Researcher: The target is the ribosomal processing cysteine protease Prp, from Bacillota: MIEVIFKKNNKLIKFSSKGHANFNENGKDLICSAVSSIIIGGLNALQNKDSFVIKIKSGYVDVESLIDASEHDIIVFETIYIQLKTIEENYSKYLKVI

The starting nanobody, numbered sequentially along its chain, is: QVQLQESGGGLVQAGGSLRLSCAASGNISDDDIMGWYRQAPGKEREFVAGIKWGGSSLYADSVKGRFTISRDNAKNTVYLQMNSLKPEDTAVYYCAVIVKLPGQTIAHDRYWGQGTQVTVSS

Computed backbone of the complex, before any changes:
């Protein structure tokens, strides 16, 4: 199961994703592919990348803002969250979004 | 692979000043951020200030106007000048380097110093 945690304290962002969906065979997991595309594609859309520390490993993403996030970058994270919640609605056995 | 050595912590009265320093062993690139976190007892470690080796400074809102970060490129050293210190600034201060991973546009790694105690008495 993939567990996503998104926290916003005013304009300070913390975001993490950990685990594997185990929905399909390794290398063919549609849920892992969808979640990874949403998160990595979203993170590439950040404008003020120096304001964040981003760790990426297999089955693990961790993001912390160093300072207040811009309005643009808050919207990026909120869009990531909404898209992941949309997947969770029908795939809650494989993805949990908090 | 970056090792960090802090100094300059201590005990100071409220309203006083301290200057922290942190020397890095190893290469610091222009994309790296070197700076400071702090952790008060029972609280999470929080970002305080950092300087991008290419020149920009970042400050947490709680320290803006009171703390100034600076660097000495020849010594691979950053300094945190802490003025108008308050009891709530009491914490262990950790030097940190945030490095951009080779071949990555968005991914980082983070290296920590051992920490230095700053205590602000009322």
């Amino acid at each position: 199961m993939i567990e996503v945690i998104f926290k916003k304290n005013n304009k300070l962002i913390k975001f993490s994703s950990k685990g594997h969906a185990n929905f399909n065979e390794n290398g063919k997991d549609l849920i892992c592919s969808a979640v990874s595309s949403i998160i990595i594609g979203g993170l590439n859309a950040l404008q003020n990348k120096d304001s964040f520390v981003i760790k990426i490993k297999s089955g693990y993403v961790d993001v912390e803002s160093l300072i207040d996030a811009s309005e643009h970058d808050i919207i990026v994270f909120e869009t990531i969250y909404i898209q992941l919640k949309t997947i969770e609605e029908n795939y809650s056995k494989y993805l949990k979004v908090i | 692979q970056v090792q960090l050595q802090e100094s300059g912590g201590g005990l100071v009265q409220a309203g006083g000043s301290l200057r922290l320093s942190c020397a890095a062993s190893g290469n610091i690139s222009d994309d790296d951020i070197m700076g400071w976190y702090r952790q008060a007892p029972g609280k999470e470690r929080e970002f305080v200030a950092g300087i991008k080796w290419g020149g920009s400074s970042l400050y947490a809102d709680s320290v803006k106007g009171r703390f100034t970060i600076s660097r000495d490129n020849a010594k691979n050293t950053v300094y945190l000048q802490m003025n108008s210190l308050k009891p709530e600034d009491t914490a262990v201060y950790y030097c940190a380097v945030i490095v951009k991973l080779p071949g990555q546009t968005i991914a980082h790694d983070r290296y920590w110093g051992q920490g230095t105690q700053v205590t602000v008495s009322s």

Modeller: All structures and binding changes here are computational predictions, not observations.

Researcher: What happens with the binder's Leu58 to Phe and Arg110 to Lys together?

Modeller: Predicted affinity falls. Phe58 in CDR2 keeps leucine's contact with target Ile67 and adds Asp50. Lys110 in CDR3, like arginine, touches target Val53 and forms a salt bridge with Glu64, which also gains a hydrogen bond from binder Tyr37. These contacts don't explain the decline.

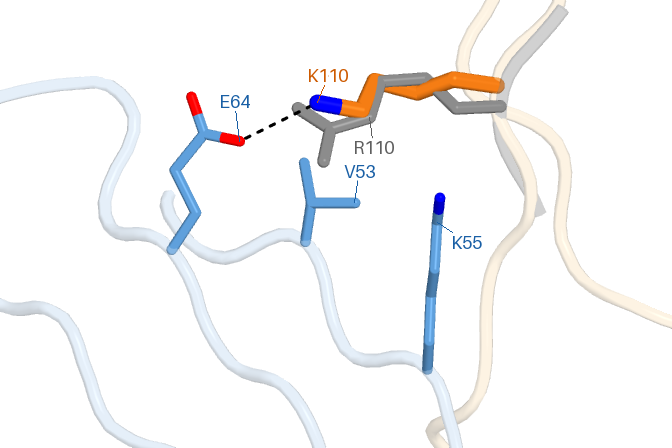
Arg110 to Lys, with the old side chain gray, the new one orange, and target Val53, Lys55 and Glu64 blue. The close-ups each come from a single predicted structure, whose polar contacts are dashed; a bond that most other predictions lack is treated as absent in the text.

Researcher: And Leu58 to Trp with His108 to Leu?

Modeller: The modelled interaction gets much weaker, with no reliable placement of the binder. In the current lead, His108 in CDR3 rests against target Val53 and Ile54 and hydrogen-bonds to the Ile54 backbone, on a strand. Losing that fit may matter, but so may the bulky tryptophan.

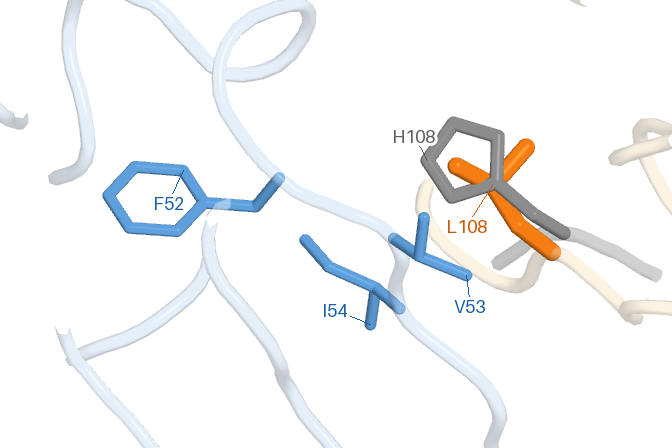
His108 to Leu beside target Phe52, Val53 and Ile54.

Researcher: What about Ile33 to Phe, in CDR1?

Modeller: It is computed to be unfavorable. Isoleucine lies against target Asp50, whereas the ring meets Leu66 instead. That hydrophobic pairing apparently doesn't repay the change in fit.

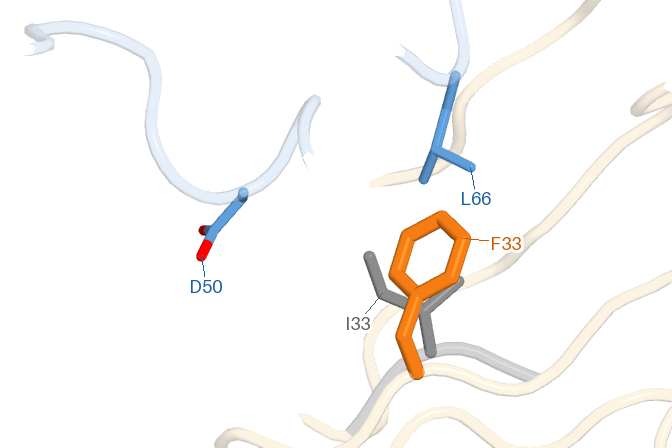
Ile33 to Phe with target Asp50 and Leu66.

Researcher: Suppose Leu58 to Ile accompanies Arg110 to Lys?

Modeller: That is expected to hurt. Ile58 still touches target Ile67, Lys110 retains Val53 and Glu64, and binder Tyr37 gains packing and a hydrogen bond with Glu64. Lysine is common to two weaker variants, but neither isolates it.

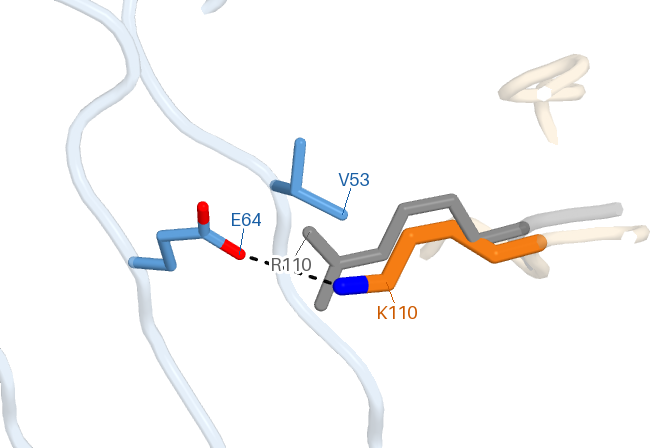
Arg110 to Lys near target Val53 and Glu64.

Researcher: How does Tyr59 to Leu fare?

Modeller: Predicted affinity is essentially unchanged. Either side chain at this CDR2 position only grazes target Ile67, so the ring probably contributes little. The current lead keeps tyrosine.

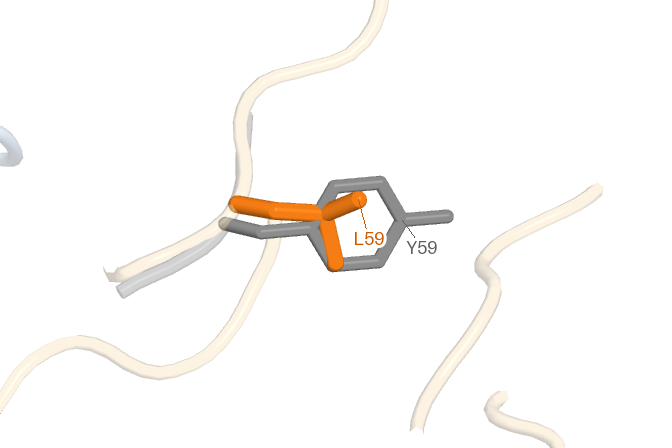
Tyr59 to Leu, with no target residue close enough to draw.

Researcher: What does His108 to Tyr do alone?

Modeller: It is computed to be strongly unfavorable. The pose is too uncertain to assign new contacts, but the larger ring may not fit where histidine meets target Val53 and Ile54.

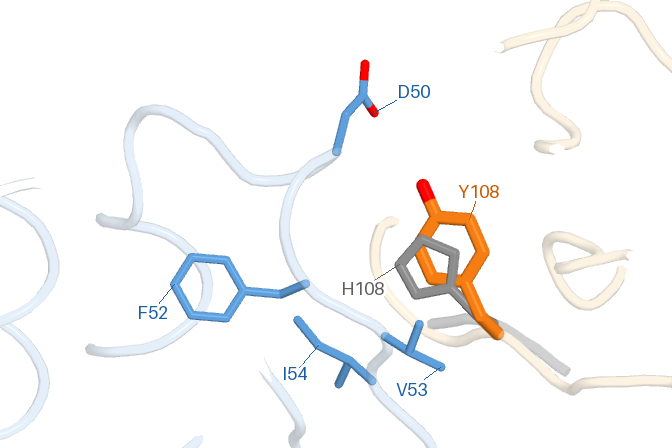
His108 to Tyr beside target Asp50, Phe52, Val53 and Ile54.

Researcher: And His108 to Gln?

Modeller: The modelled interaction weakens. Glutamine preserves the hydrogen bonds to the target's Ile54 backbone but loses the packing against Val53 and Ile54. This suggests that histidine supplies both polar bonding and a compact, flat surface.

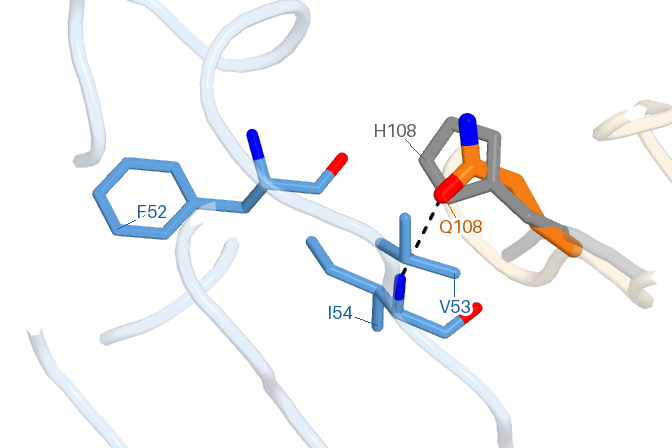
His108 to Gln beside target Phe52, Val53 and Ile54.

Researcher: What about Ile106 to Val with His108 to Gly?

Modeller: Predicted affinity falls sharply, and no dependable pose emerges. Valine shortens a CDR3 side chain that touches target Asn44, Lys49 and Ile56, while glycine removes the histidine ring and may loosen the loop. Their effects can't be separated.

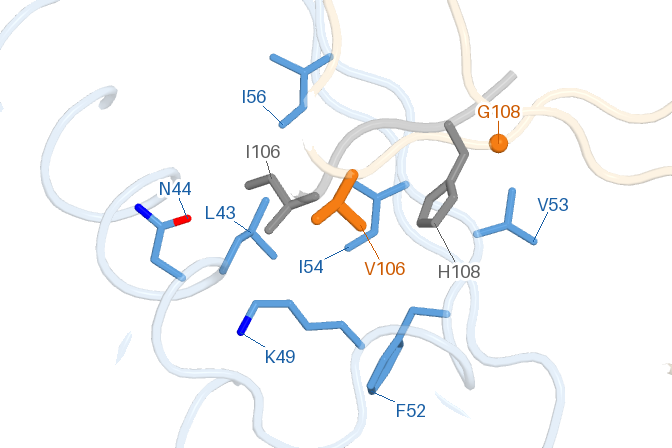
Ile106 to Val and His108 to Gly, with target Leu43, Asn44, Lys49, Phe52, Val53, Ile54 and Ile56.

Researcher: How about Gln104 to Ser, in CDR3?

Modeller: This is expected to help, and the variant becomes the current lead. Neither residue contacts the target consistently, but neighboring binder Thr105 gains a hydrogen bond to Asn44 on a target helix. The smaller side chain may let the loop settle differently.

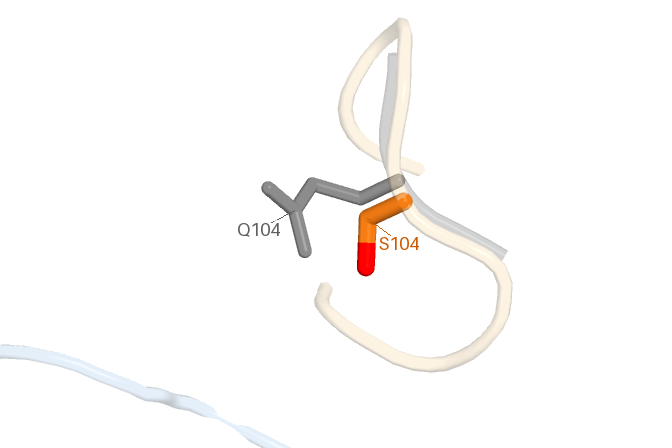
Gln104 to Ser, with no target residue near enough to show.

Researcher: With serine in place, what does Arg110 to Gln do?

Modeller: Predicted affinity rises, so Gln110 joins the current lead. It gives up the salt bridge to target Glu64, keeps Val53, and both touches and hydrogen-bonds to Lys55. A neutral amide plausibly suits that lysine better than another positive charge does.

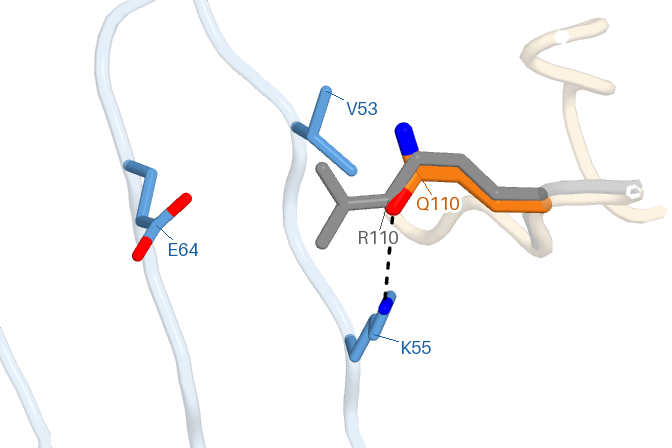
Arg110 to Gln among target Val53, Lys55 and Glu64.

Researcher: And Thr105 to Pro?

Modeller: The substitution is computed to be unfavorable. Proline cannot donate threonine's hydrogen bond to target Asn44, and lies against Lys49 instead. Binder Ile106 trades Leu43 and Asn44 for Ile54, and binder Ile33 leaves Asp50. A new salt bridge from binder Lys100 to Asp50 and a backbone hydrogen bond from Ala107 to Ile54 apparently don't offset the lost helix contacts.

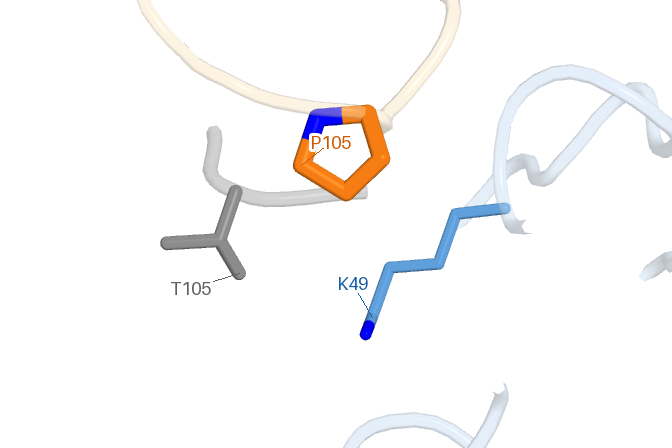
Thr105 to Pro near target Lys49, with the old binder laid onto the new pose.

Researcher: What about Ile98 to Val, also in CDR3?

Modeller: The modelled interaction gets weaker. Isoleucine spans target Val53 and Leu66, while valine reaches only Val53. One extra carbon seems necessary to cover both hydrophobic residues.

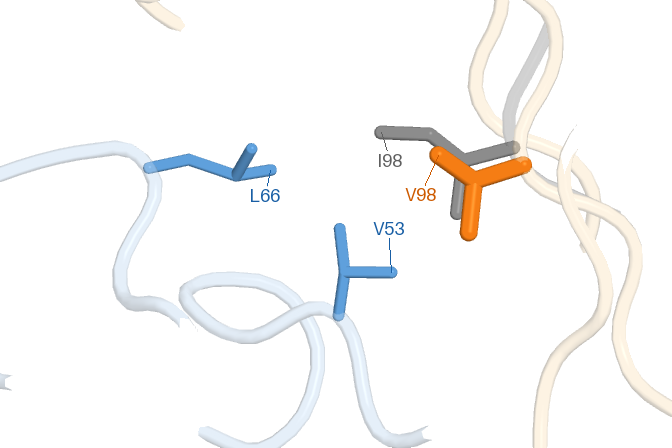
Ile98 to Val with target Val53 and Leu66.

Researcher: Does Leu101 to Ile change anything?

Modeller: Predicted affinity drops, though neither side chain has a lasting target contact. Branching nearer the backbone may reshape CDR3: Thr105 swaps its bond to target Asn44 for contact with Lys49, and Ile106 moves from Leu43 to Ile54. Binder Lys100 again pairs with target Asp50 as Ile33 leaves it.

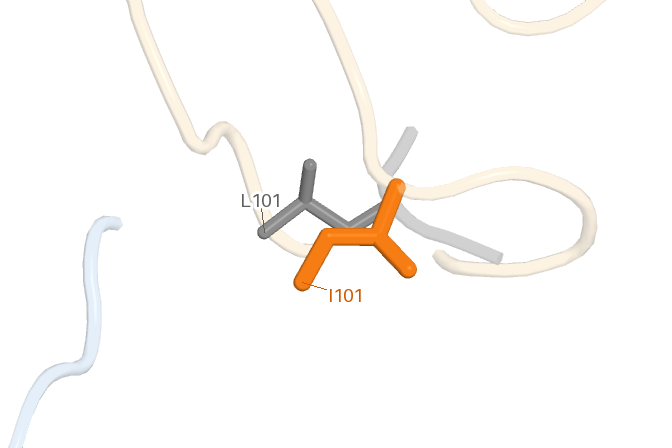
Leu101 to Ile, with no target residue within drawing range.

Researcher: And Ala107 to Tyr?

Modeller: It is expected to hurt. Tyrosine adds target Ile54 to alanine's contact with Ile56, but binder Thr105 and Ile106 both lose Asn44, and Ile33 loses Asp50. The ring may push the loop away from the helix.

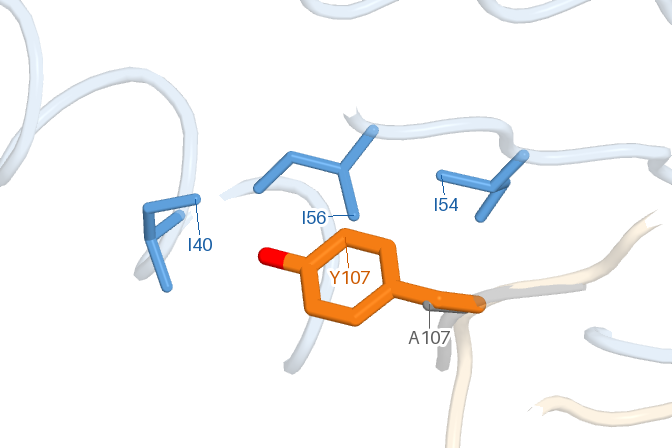
Ala107 to Tyr near target Ile40, Ile54 and Ile56.

Researcher: What if Thr105 to Pro comes with Ile106 to Asp?

Modeller: The pair is computed to be favorable, and both enter the current lead. Pro105 now nestles against target Ile40, Leu43, Asn44 and Ile56, while Asp106 gives up isoleucine's packing and only brushes Ile54. Binder Ser104 takes over the hydrogen bond to Asn44, though Ile33 loses Asp50. Since proline alone lowers predicted affinity, replacing Ile106 may free this largely hydrophobic patch for it. Asp106 alone is untested.

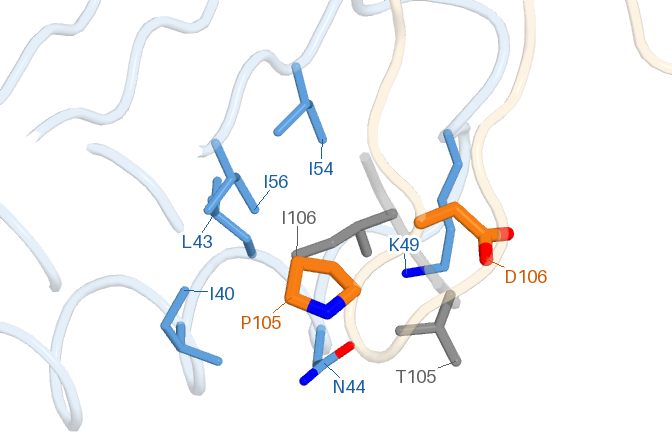
Thr105 to Pro and Ile106 to Asp, with target Ile40, Leu43, Asn44, Lys49, Ile54 and Ile56.

Researcher: How do Tyr59 to Met and Ala107 to Met fare together?

Modeller: The modelled interaction becomes far weaker, and the binder shifts position. Met59 loses tyrosine's marginal contact with target Ile67, Met107 only skims Ile54 and Ile56, and Pro105 loses Asn44. Crowding at 107 would fit the result with tyrosine there, but neither methionine is tested separately.

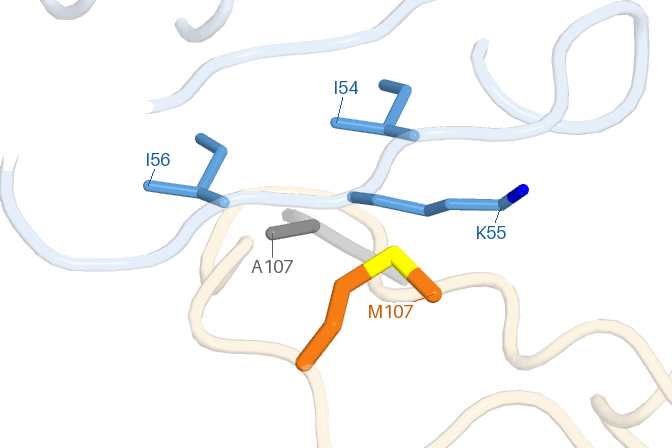
Ala107 to Met near target Ile54, Lys55 and Ile56, with the old binder laid onto the new pose.

Researcher: Which design is best overall?

Modeller: The one carrying Ser104, Pro105, Asp106 and Gln110. Its predicted affinity is far above the starting design's, and its interface is modelled with confidence.

Its sequence is: QVQLQESGGGLVQAGGSLRLSCAASGNISDDDIMGWYRQAPGKEREFVAGIKWGGSSLYADSVKGRFTISRDNAKNTVYLQMNSLKPEDTAVYYCAVIVKLPGSPDAHDQYWGQGTQVTVSS

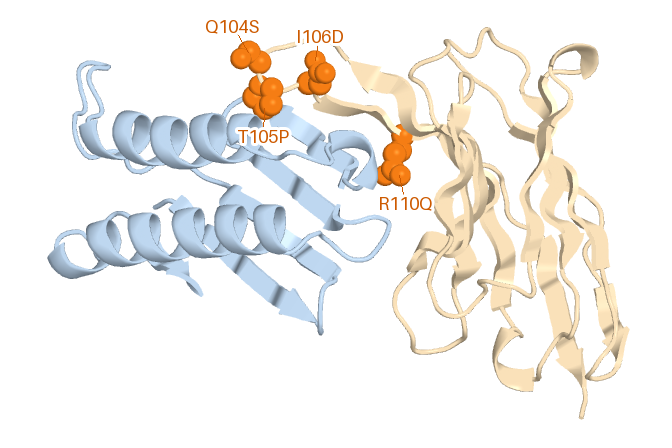
The final complex, with the target pale blue, the binder pale orange, and side chains that differ from the start as orange spheres.

Researcher: So what does this target want from a binder?

Modeller: The predictions favor a CDR3 that follows the target strand from Val53 to Ile56 and reaches the helix around Asn44. Along the strand, they prefer a hydrophobic Ile98 long enough to span Val53 and Leu66, a small Ala107 against Ile56, His108 for packing and hydrogen bonding at Ile54, and a neutral, polar Gln110 beside Lys55. At the helix, they favor Ser104 bonding to Asn44 and Pro105 covering the hydrophobic patch, in combination with Asp106.

Outside CDR3, binder Phe47 covers target Leu66 and Ile67, and Leu58 also touches Ile67. Binder Glu44 and Lys52 form salt bridges with target Lys14 and Asp50 respectively, though no variant tests those pairs.

The predictions argue against replacing His108, shortening Ile98, adding bulk at 33 or 107, or placing proline at 105 while Ile106 remains. They also disfavor changes that pull the loop from Asn44, even at positions such as 101 that make no steady contact themselves.